A helical surface that mixes charged side chains with leucines and exposed backbone poses a chemical problem: a binder must cover the greasy parts while replacing the hydrogen bonds that polar groups lose when water leaves. Our example is a bacterial VOC domain-containing protein, and the binder is an antibody Fv. Every structure and binding outcome here comes from computation, and none from experiment.

The target sequence: MLHHASFGVSNIQTSSSFYDAVFSALGYSRVWEDLTPGSADQAIGYGPPDSGDKFAIKLRAGAAISGGSGHHLAFAAPSREAVNAFHLAALEHGGVDNGGPGLRPHYGPHYYAAFVIDPDGNHIEAVWKSPSR

The starting Fv: VH: EVQLQESGPSLVKPSQTLSLTCSVTGDSINSKAWSWIRKFPGNKLEYMGYIAFNGKTKYHPSLKSRISITRDTSKNQYYLQLNSVTTEDTATYYCASKVPTVWGAGTTVTVSS VL: DIVLTQSPATLSVTPGDSVSLSCRASQSVRENLHWYQQKSHESPRLLIKYADFLESGIPSRFSGSGSGTDFTLSINSVETEDFGMYFCQQASIRLTTFGGGTKLEIK

Here is the predicted structure of the unmutated complex.
């Protein structure tokens, strides 16, 4: 359904430290980067190992970063432990808590998620849907 | 491997400023948020505050009038200043990551005449 | 601010005993409670994160449970290396806070 997504970031070093950590918790890594010094087009792509990027951060220096009201992106997590690791990594690397790990029954009985805000105010989530019987 | 090491005086007189340095190795100071935590002689822990990677700080409400956490990215160090100390500030001081998941070794500071 | 009350303040046991340490929060922290161990002359170390997830490298005799306001750290068959201080910490609301600690000591 979605092929890929990207966020604008104001500082590529800061945001790459954050996204490296949170994506490592989910089992993702950098799969692509362009960090040419001085370039206005610096970017990093993340995804599963040996695949094309599913998510990118793109430098937007000097511009206000805003996702707008209701802006949100959820990333798939392979387990409850990965959701917890995502949240802990985000808090350690300059993210802001926006809802700690736990079940969200109003989204369904198997919906385990955590919510954080990235260094630029982008709202993100990691979610694991446990198997049903 | 991330390692944290506190340094500074072990004795400070009342009314003076306590100044401590945390040296970070194995990671860039810009990659994480960093905290100061202290343990009082009665084994009580107090989370004093943190500095985020962007330089913004958050402090314990009881300390915010006299605490300052700063950093020097060129030295890969961050700092604690606690003004107007009293004997109640006698504690073991730890630098740590924000949550924390990593702790320094701790340095004991006595406030005494 | 969230107050974490740990009980008992001191727990005296013989190696081999199974024990439970309590942490009660003044308001719900959901699952956002961590447990730390501090042995004499050492820095604290993380044992349990998010109420019941064991940190890598921590022995399986340690376990955690609870949600909301009532949390328990359990040690099945205490070993001599387990004596020391245990602290709970809330990480979900405002600036993080620690409980007052429980001292686990040899009887």
């Amino acid at each position: 359904m979605l092929h890929h997504a990207s966020f604008g970031v104001s500082n590529i070093q800061t945001s790459s430290s954050f996204y490296d950590a949170v994506f490592s918790a989910l089992g993702y890594s950098r799969v692509w980067e362009d960090l040419t010094p001085g370039s206005a087009d610096q970017a990093i792509g993340y995804g599963p190992p040996d695949s094309g990027d599913k998510f990118a951060i793109k430098l937007r220096a000097g511009a206000a970063i805003s996702g707008g009201s209701g802006h949100h992106l959820a990333f798939a997590a392979p387990s409850r432990e990965a959701v917890n690791a995502f949240h802990l990594a985000a808090l350690e690397h300059g993210g802001v808590d926006n809802g700690g790990p736990g079940l969200r029954p109003h989204y369904g009985p198997h919906y385990y998620a955590a919510f954080v805000i990235d260094p630029d105010g982008n709202h993100i989530e990691a979610v694991w849907k446990s198997p049903s019987r | 491997e991330v390692q944290l090491q506190e340094s500074g005086p072990s004795l400070v007189k009342p009314s003076q400023t306590l100044s401590l340095t945390c040296s970070v190795t194995g990671d860039s100071i810009n990659s994480k948020a960093w905290s100061w935590i202290r343990k009082f002689p009665g084994n009580k822990l107090e989370y004093m505050g943190y500095i985020a990677f962007n330089g913004k700080t958050k402090y314990h409400p009881s300390l915010k009038s006299r605490i300052s956490i700063t950093r020097d990215t060129s030295k890969n160090q961050y700092y604690l200043q606690l003004n107007s100390v009293t004997t109640e500030d006698t504690a073991t001081y730890y630098c740590a990551s924000k949550v924390p998941t990593v702790w320094g070794a701790g340095t004991t500071v006595t406030v005494s005449s | 601010d969230i107050v974490l009350t740990q009980s008992p303040a001191t727990l005296s046991v013989t190696p081999g005993d199974s024990v439970s340490l309590s942490c009660r929060a003044s308001q719900s922290v959901r699952e956002n409670l961590h447990w730390y161990q501090q042995k004499s002359h050492e820095s604290p170390r993380l044992l349990i994160k998010y109420a019941d997830f064991l940190e890598s490298g921590i022995p399986s005799r340690f376990s955690g449970s609870g949600s909301g306001t009532d949390f328990t750290l359990s040690i099945n068959s205490v070993e001599t290396e387990d004596f020391g201080m245990y602290f709970c910490q809330q990480a979900s609301i405002r600036l993080t806070t620690f409980g007052g600690g429980t001292k686990l000591e040899i009887k």

Numbering runs sequentially along each chain, not by an antibody scheme. Binder residues carry VH or VL, and all others belong to the target. At the start, the VH loops gather around E92 and H93 at the end of a target helix, while VL CDR-L2 lies farther back along it, from R80 to L88.

Step 1 combines VH K32->R in CDR-H1 with VH F53->V in CDR-H2. The lysine rests against E92 and H93 and hydrogen-bonds to H93, while the phenylalanine covers T14, G94 and P119. Predicted binding goes up, and both replacements are kept. The arginine forms a salt bridge with E92 and still lies against H93, and the valine settles on H93 and G94. The charge pair is a plausible source of the gain, though we cannot separate the two changes.

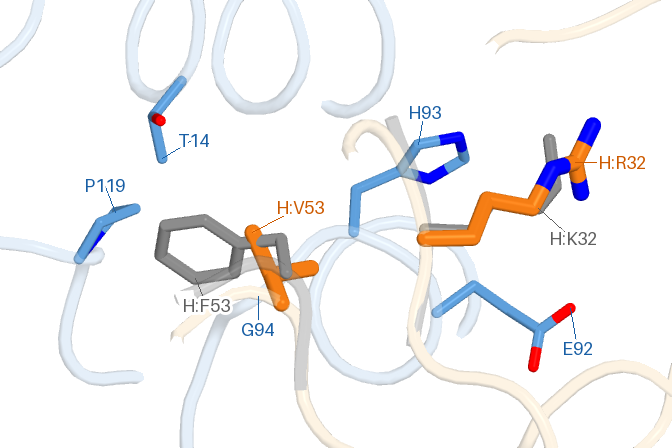
VH K32->R and VH F53->V near target E92, H93 and G94, with old side chains gray, new ones orange and target residues blue. These views use one predicted model apiece and draw its polar contacts as dashes; a bond that most other predictions lack is treated as absent in the text.

Step 2 makes VL R30->Y and VL N32->L in CDR-L1. The arginine sits near the like-charged R104, and the asparagine grazes H87, G100 and P101. The calculation suggests much poorer binding than for the best design so far, so we keep neither. The variant cannot be placed reliably on the target, leaving no contacts to explain why.

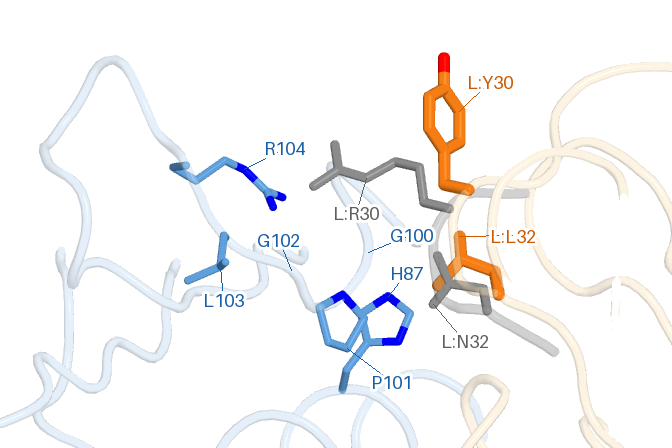
VL R30->Y and VL N32->L with target H87, G100, P101 and R104.

Step 3 pairs VH S31->H with VH V99->W. The serine makes a backbone hydrogen bond to S17. The valine, in CDR-H3, touches L88 and E92 and bonds to E92 through its backbone. The computed verdict is strongly destabilizing for binding, and the pair is dropped. No dependable complex emerges. Tryptophan may be too bulky against the helix, but the histidine could also be responsible.

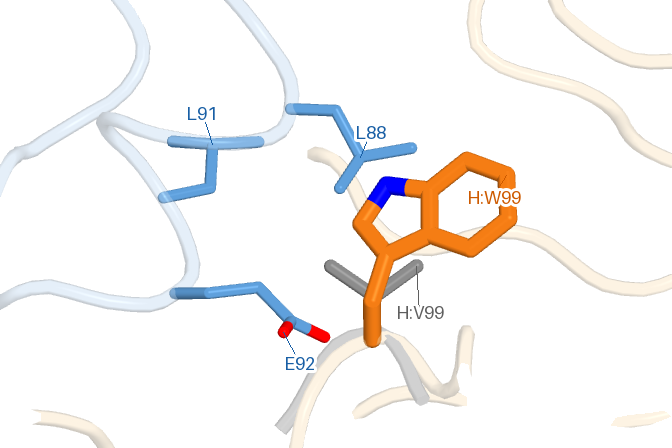
VH V99->W beside target L88, L91 and E92.

Step 4 is VH V53->R alone, replacing the valine that lies on H93 and G94. This binder is predicted to engage the target far less tightly than the best design so far, so valine stays. Its placement is uncertain, but the loss belongs to this replacement. A long, charged side chain probably fits poorly against this loop.

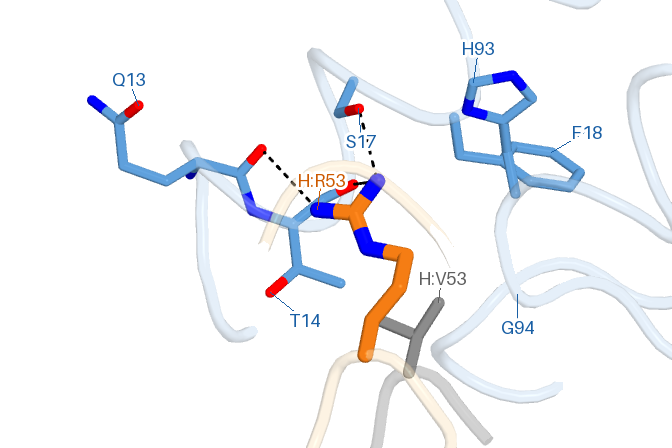
VH V53->R with target T14, S17, H93 and G94.

Step 5 tries VH V53->I, at that same contact with H93 and G94, together with VL R30->V, beside R104. Versus the best design so far, this is probably a much weaker binder, and it is set aside. Again the model finds no trustworthy arrangement. Isoleucine adds just one carbon, yet we cannot conclude that the space is tight, since VL R30 changes too.

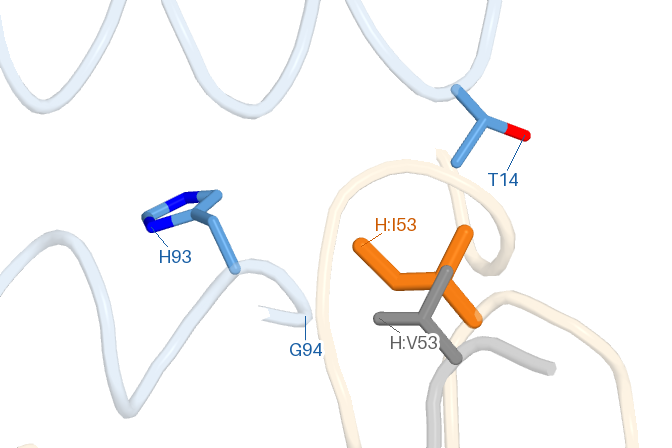
VH V53->I near target T14, H93 and G94.

Step 6 makes VH D27->K in CDR-H1 and VL S92->N in CDR-L3. The old residues only brush H93 and D97, respectively. Predicted binding goes down sharply, and neither is kept. The lysine finds no lasting partner, the asparagine still just brushes D97, and VL K49 now meets L88. These small shifts do not account for so large a loss.

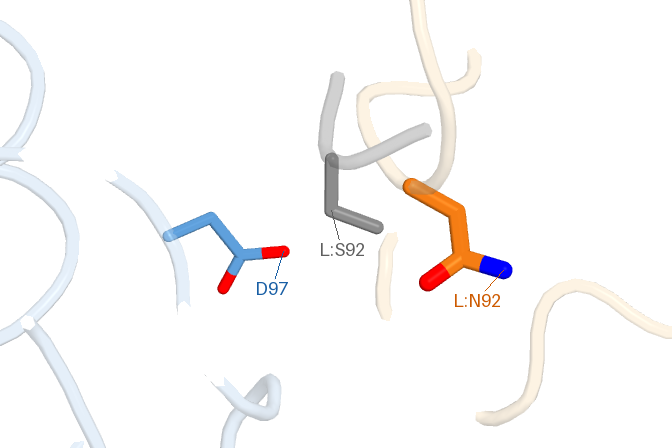
VL S92->N next to target D97.

Step 7 combines VH V53->T, over H93 and G94, with VL N32->E, where the asparagine lightly touches H87, G100 and P101. The modelling suggests poorer binding, so the best design so far stands. Threonine keeps the G94 contact but loses H93. Glutamate lies against G100 and P101 and bonds to the G100 backbone, but brings negative charge close to D97. Repulsion, lost packing or both may outweigh the new bond.

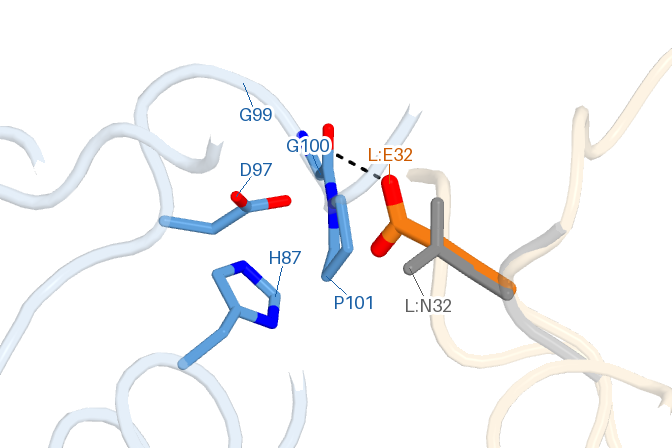
VL N32->E with target H87, D97, G100 and P101.

Step 8 makes VH T101->R in CDR-H3 and VL H34->T in CDR-L1. The original threonine touches L88 and E92 and hydrogen-bonds to E92, while the histidine skims L88. The pair is predicted to destabilize binding severely and is discarded. No reliable bound structure results. Arginine might seem a natural partner for E92, but this position may need something compact, although the VL change clouds that inference.

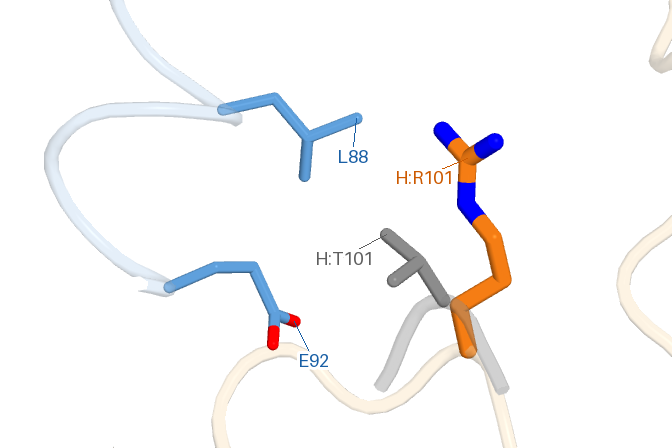
VH T101->R beside target L88 and E92.

Step 9 pairs VH K98->R with VL E31->S. The CDR-H3 lysine bonds to E92 through its backbone, and the CDR-L1 glutamate grazes P101 and G102. The variant is expected to hold the target less tightly than the best design so far, and we leave it behind. Arginine retains the backbone bond, reaches L91 and bonds to the G95 backbone, while serine makes no persistent contact. The added contacts do not explain the decline, a reminder that more contact need not mean a better design.

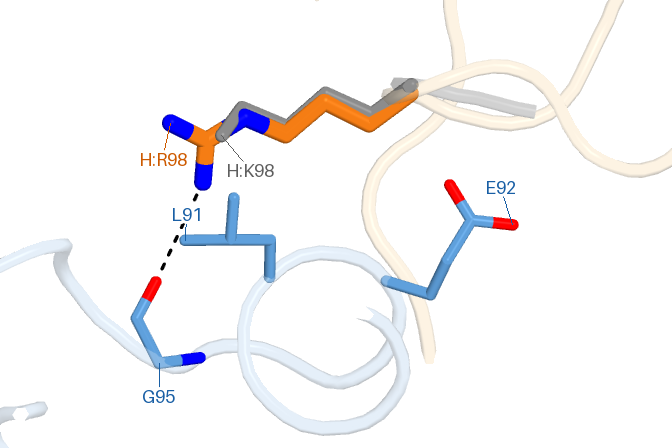
VH K98->R with target L91, E92 and G95.

Step 10 is VL F53->D in CDR-L2, where the ring lies across R80, E81 and N84. Versus the best design so far, this is predicted to be a much stronger binder, and it is carried forward. Aspartate touches E81 and N84 and hydrogen-bonds to N84, and the VH S31 backbone gains a bond to H93. This polar patch apparently prefers a hydrogen-bonding partner to a hydrophobic ring, even with the like-charged E81 nearby.

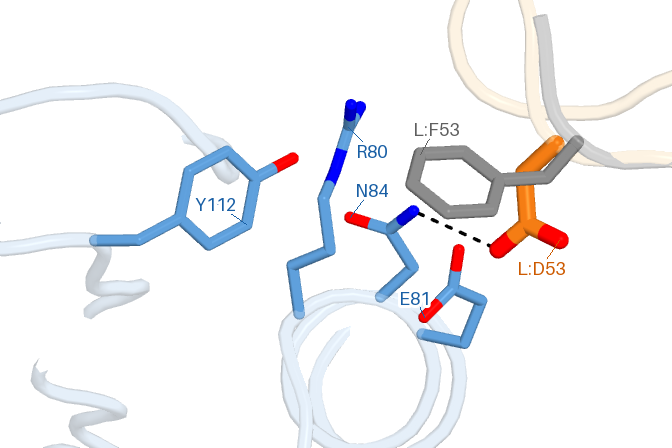
VL F53->D near target R80, E81 and N84.

Step 11 makes VL E31->N and VL N32->Y. The glutamate only skims P101 and G102, and the old asparagine now has no stable contact. Predicted binding goes up, and both are kept. VL N31 bonds to the P101 backbone. VL Y32 lies against H87, D97 and G100 and bonds to D97 and the G100 backbone, while the VH S31 bond to H93 disappears. Unlike glutamate, tyrosine offers D97 a neutral hydrogen-bond donor, which probably helps, though the credit belongs to the pair.

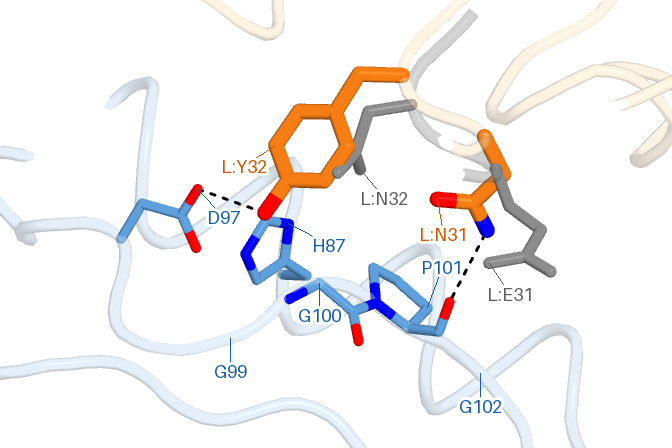
VL E31->N and VL N32->Y with target H87, D97, G100 and P101.

Step 12 is the reversal VL D53->F, removing the aspartate that bonds to N84 and sits near E81. The calculation suggests poorer binding, so aspartate stays. The ring covers R80, N84 and Y112, and VH R32 and VH T101 add contacts with E92. However, the N84 bond goes, as do a salt bridge from VL D52 to R80 and a bond from VL Y50 to the L88 backbone. Aspartate therefore seems to support its neighbors' polar contacts as well.

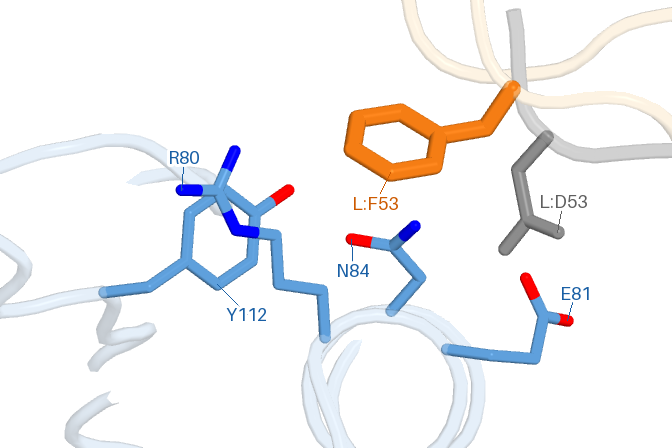
VL D53->F with target R80, E81, N84 and Y112.

Step 13 combines VH A33->Y with VL Y50->V. The CDR-H1 alanine shares a backbone-to-backbone hydrogen bond with E92. The CDR-L2 tyrosine spans N84, H87, L88 and P101, bonding to H87 and the L88 backbone. The computed verdict is strongly destabilizing, and neither is kept. VH Y33 preserves the backbone bond, touches G94 and bonds to the G95 backbone, but VL V50 reaches only N84 and P101. VL Y32 trades H87 for P101, VH V53 loses H93, and VH T101 loses L88. Removing the VL tyrosine is the likelier cause, though the bulkier VH residue may contribute.

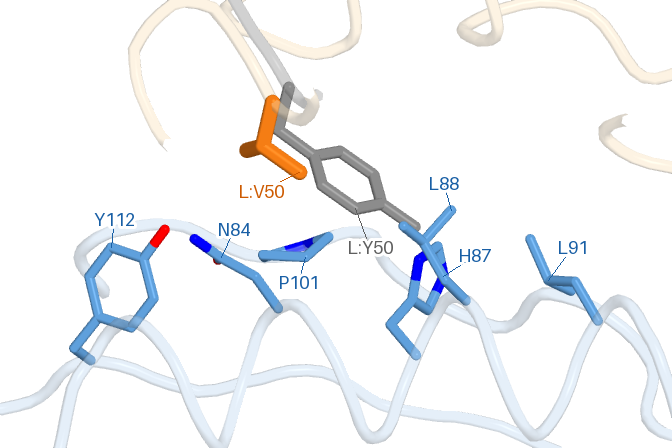
VL Y50->V near target N84, H87, L88 and P101.

Step 14 pairs VH T101->K with VL Y50->F. The threonine touches L88 and bonds to E92, and the tyrosine bonds to H87 and the L88 backbone. This binder is predicted to engage the target far less tightly than the best design so far, and it is dropped. Lysine merely touches E92. Phenylalanine covers the same residues as tyrosine but loses its hydrogen bonds. Both positions give up a hydroxyl, so lost hydrogen bonding is a reasonable explanation, though we cannot apportion it.

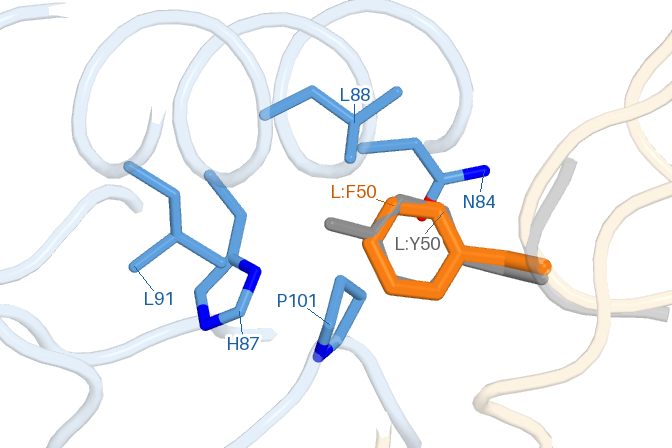
VL Y50->F with target N84, H87, L88 and P101.

The best design overall comes from step 11 and carries VH K32->R, VH F53->V, VL E31->N, VL N32->Y and VL F53->D. Its interface is confidently modelled, and its predicted binding is far better than that of the start.

Its sequence: VH: EVQLQESGPSLVKPSQTLSLTCSVTGDSINSRAWSWIRKFPGNKLEYMGYIAVNGKTKYHPSLKSRISITRDTSKNQYYLQLNSVTTEDTATYYCASKVPTVWGAGTTVTVSS VL: DIVLTQSPATLSVTPGDSVSLSCRASQSVRNYLHWYQQKSHESPRLLIKYADDLESGIPSRFSGSGSGTDFTLSINSVETEDFGMYFCQQASIRLTTFGGGTKLEIK

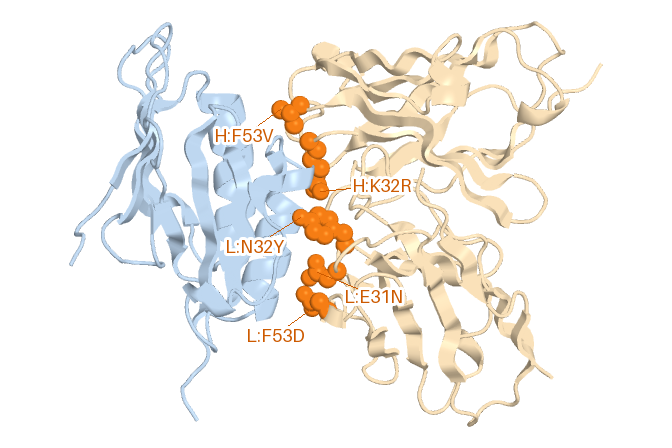
The whole final complex, with the target pale blue, the binder pale orange and side chains that differ from the start as orange spheres.

What does this target want? The predictions favor surrounding E92 with polar partners: a salt bridge from VH R32, hydrogen bonds from the small VH S97 and VH T101, and backbone bonds from VH A33, VH K98 and VH V99. They favor compact hydrophobic side chains nearby, with VH V99 on L88 and VH V53 on H93 and G94. In VL, they favor tyrosines at 50 and 32, whose rings flank H87 while their hydroxyls can bond to the target. Asparagine at VL 31 suits the P101 backbone, and aspartates at VL 52 and 53 suit R80 and N84.

The clearest things to avoid, each tested alone, are arginine at VH 53 and phenylalanine at VL 53. Paired replacements argue more tentatively against negative charge beside D97, tryptophan at VH 99, long basic side chains at VH 101, and giving up either VL R30 or VL Y50.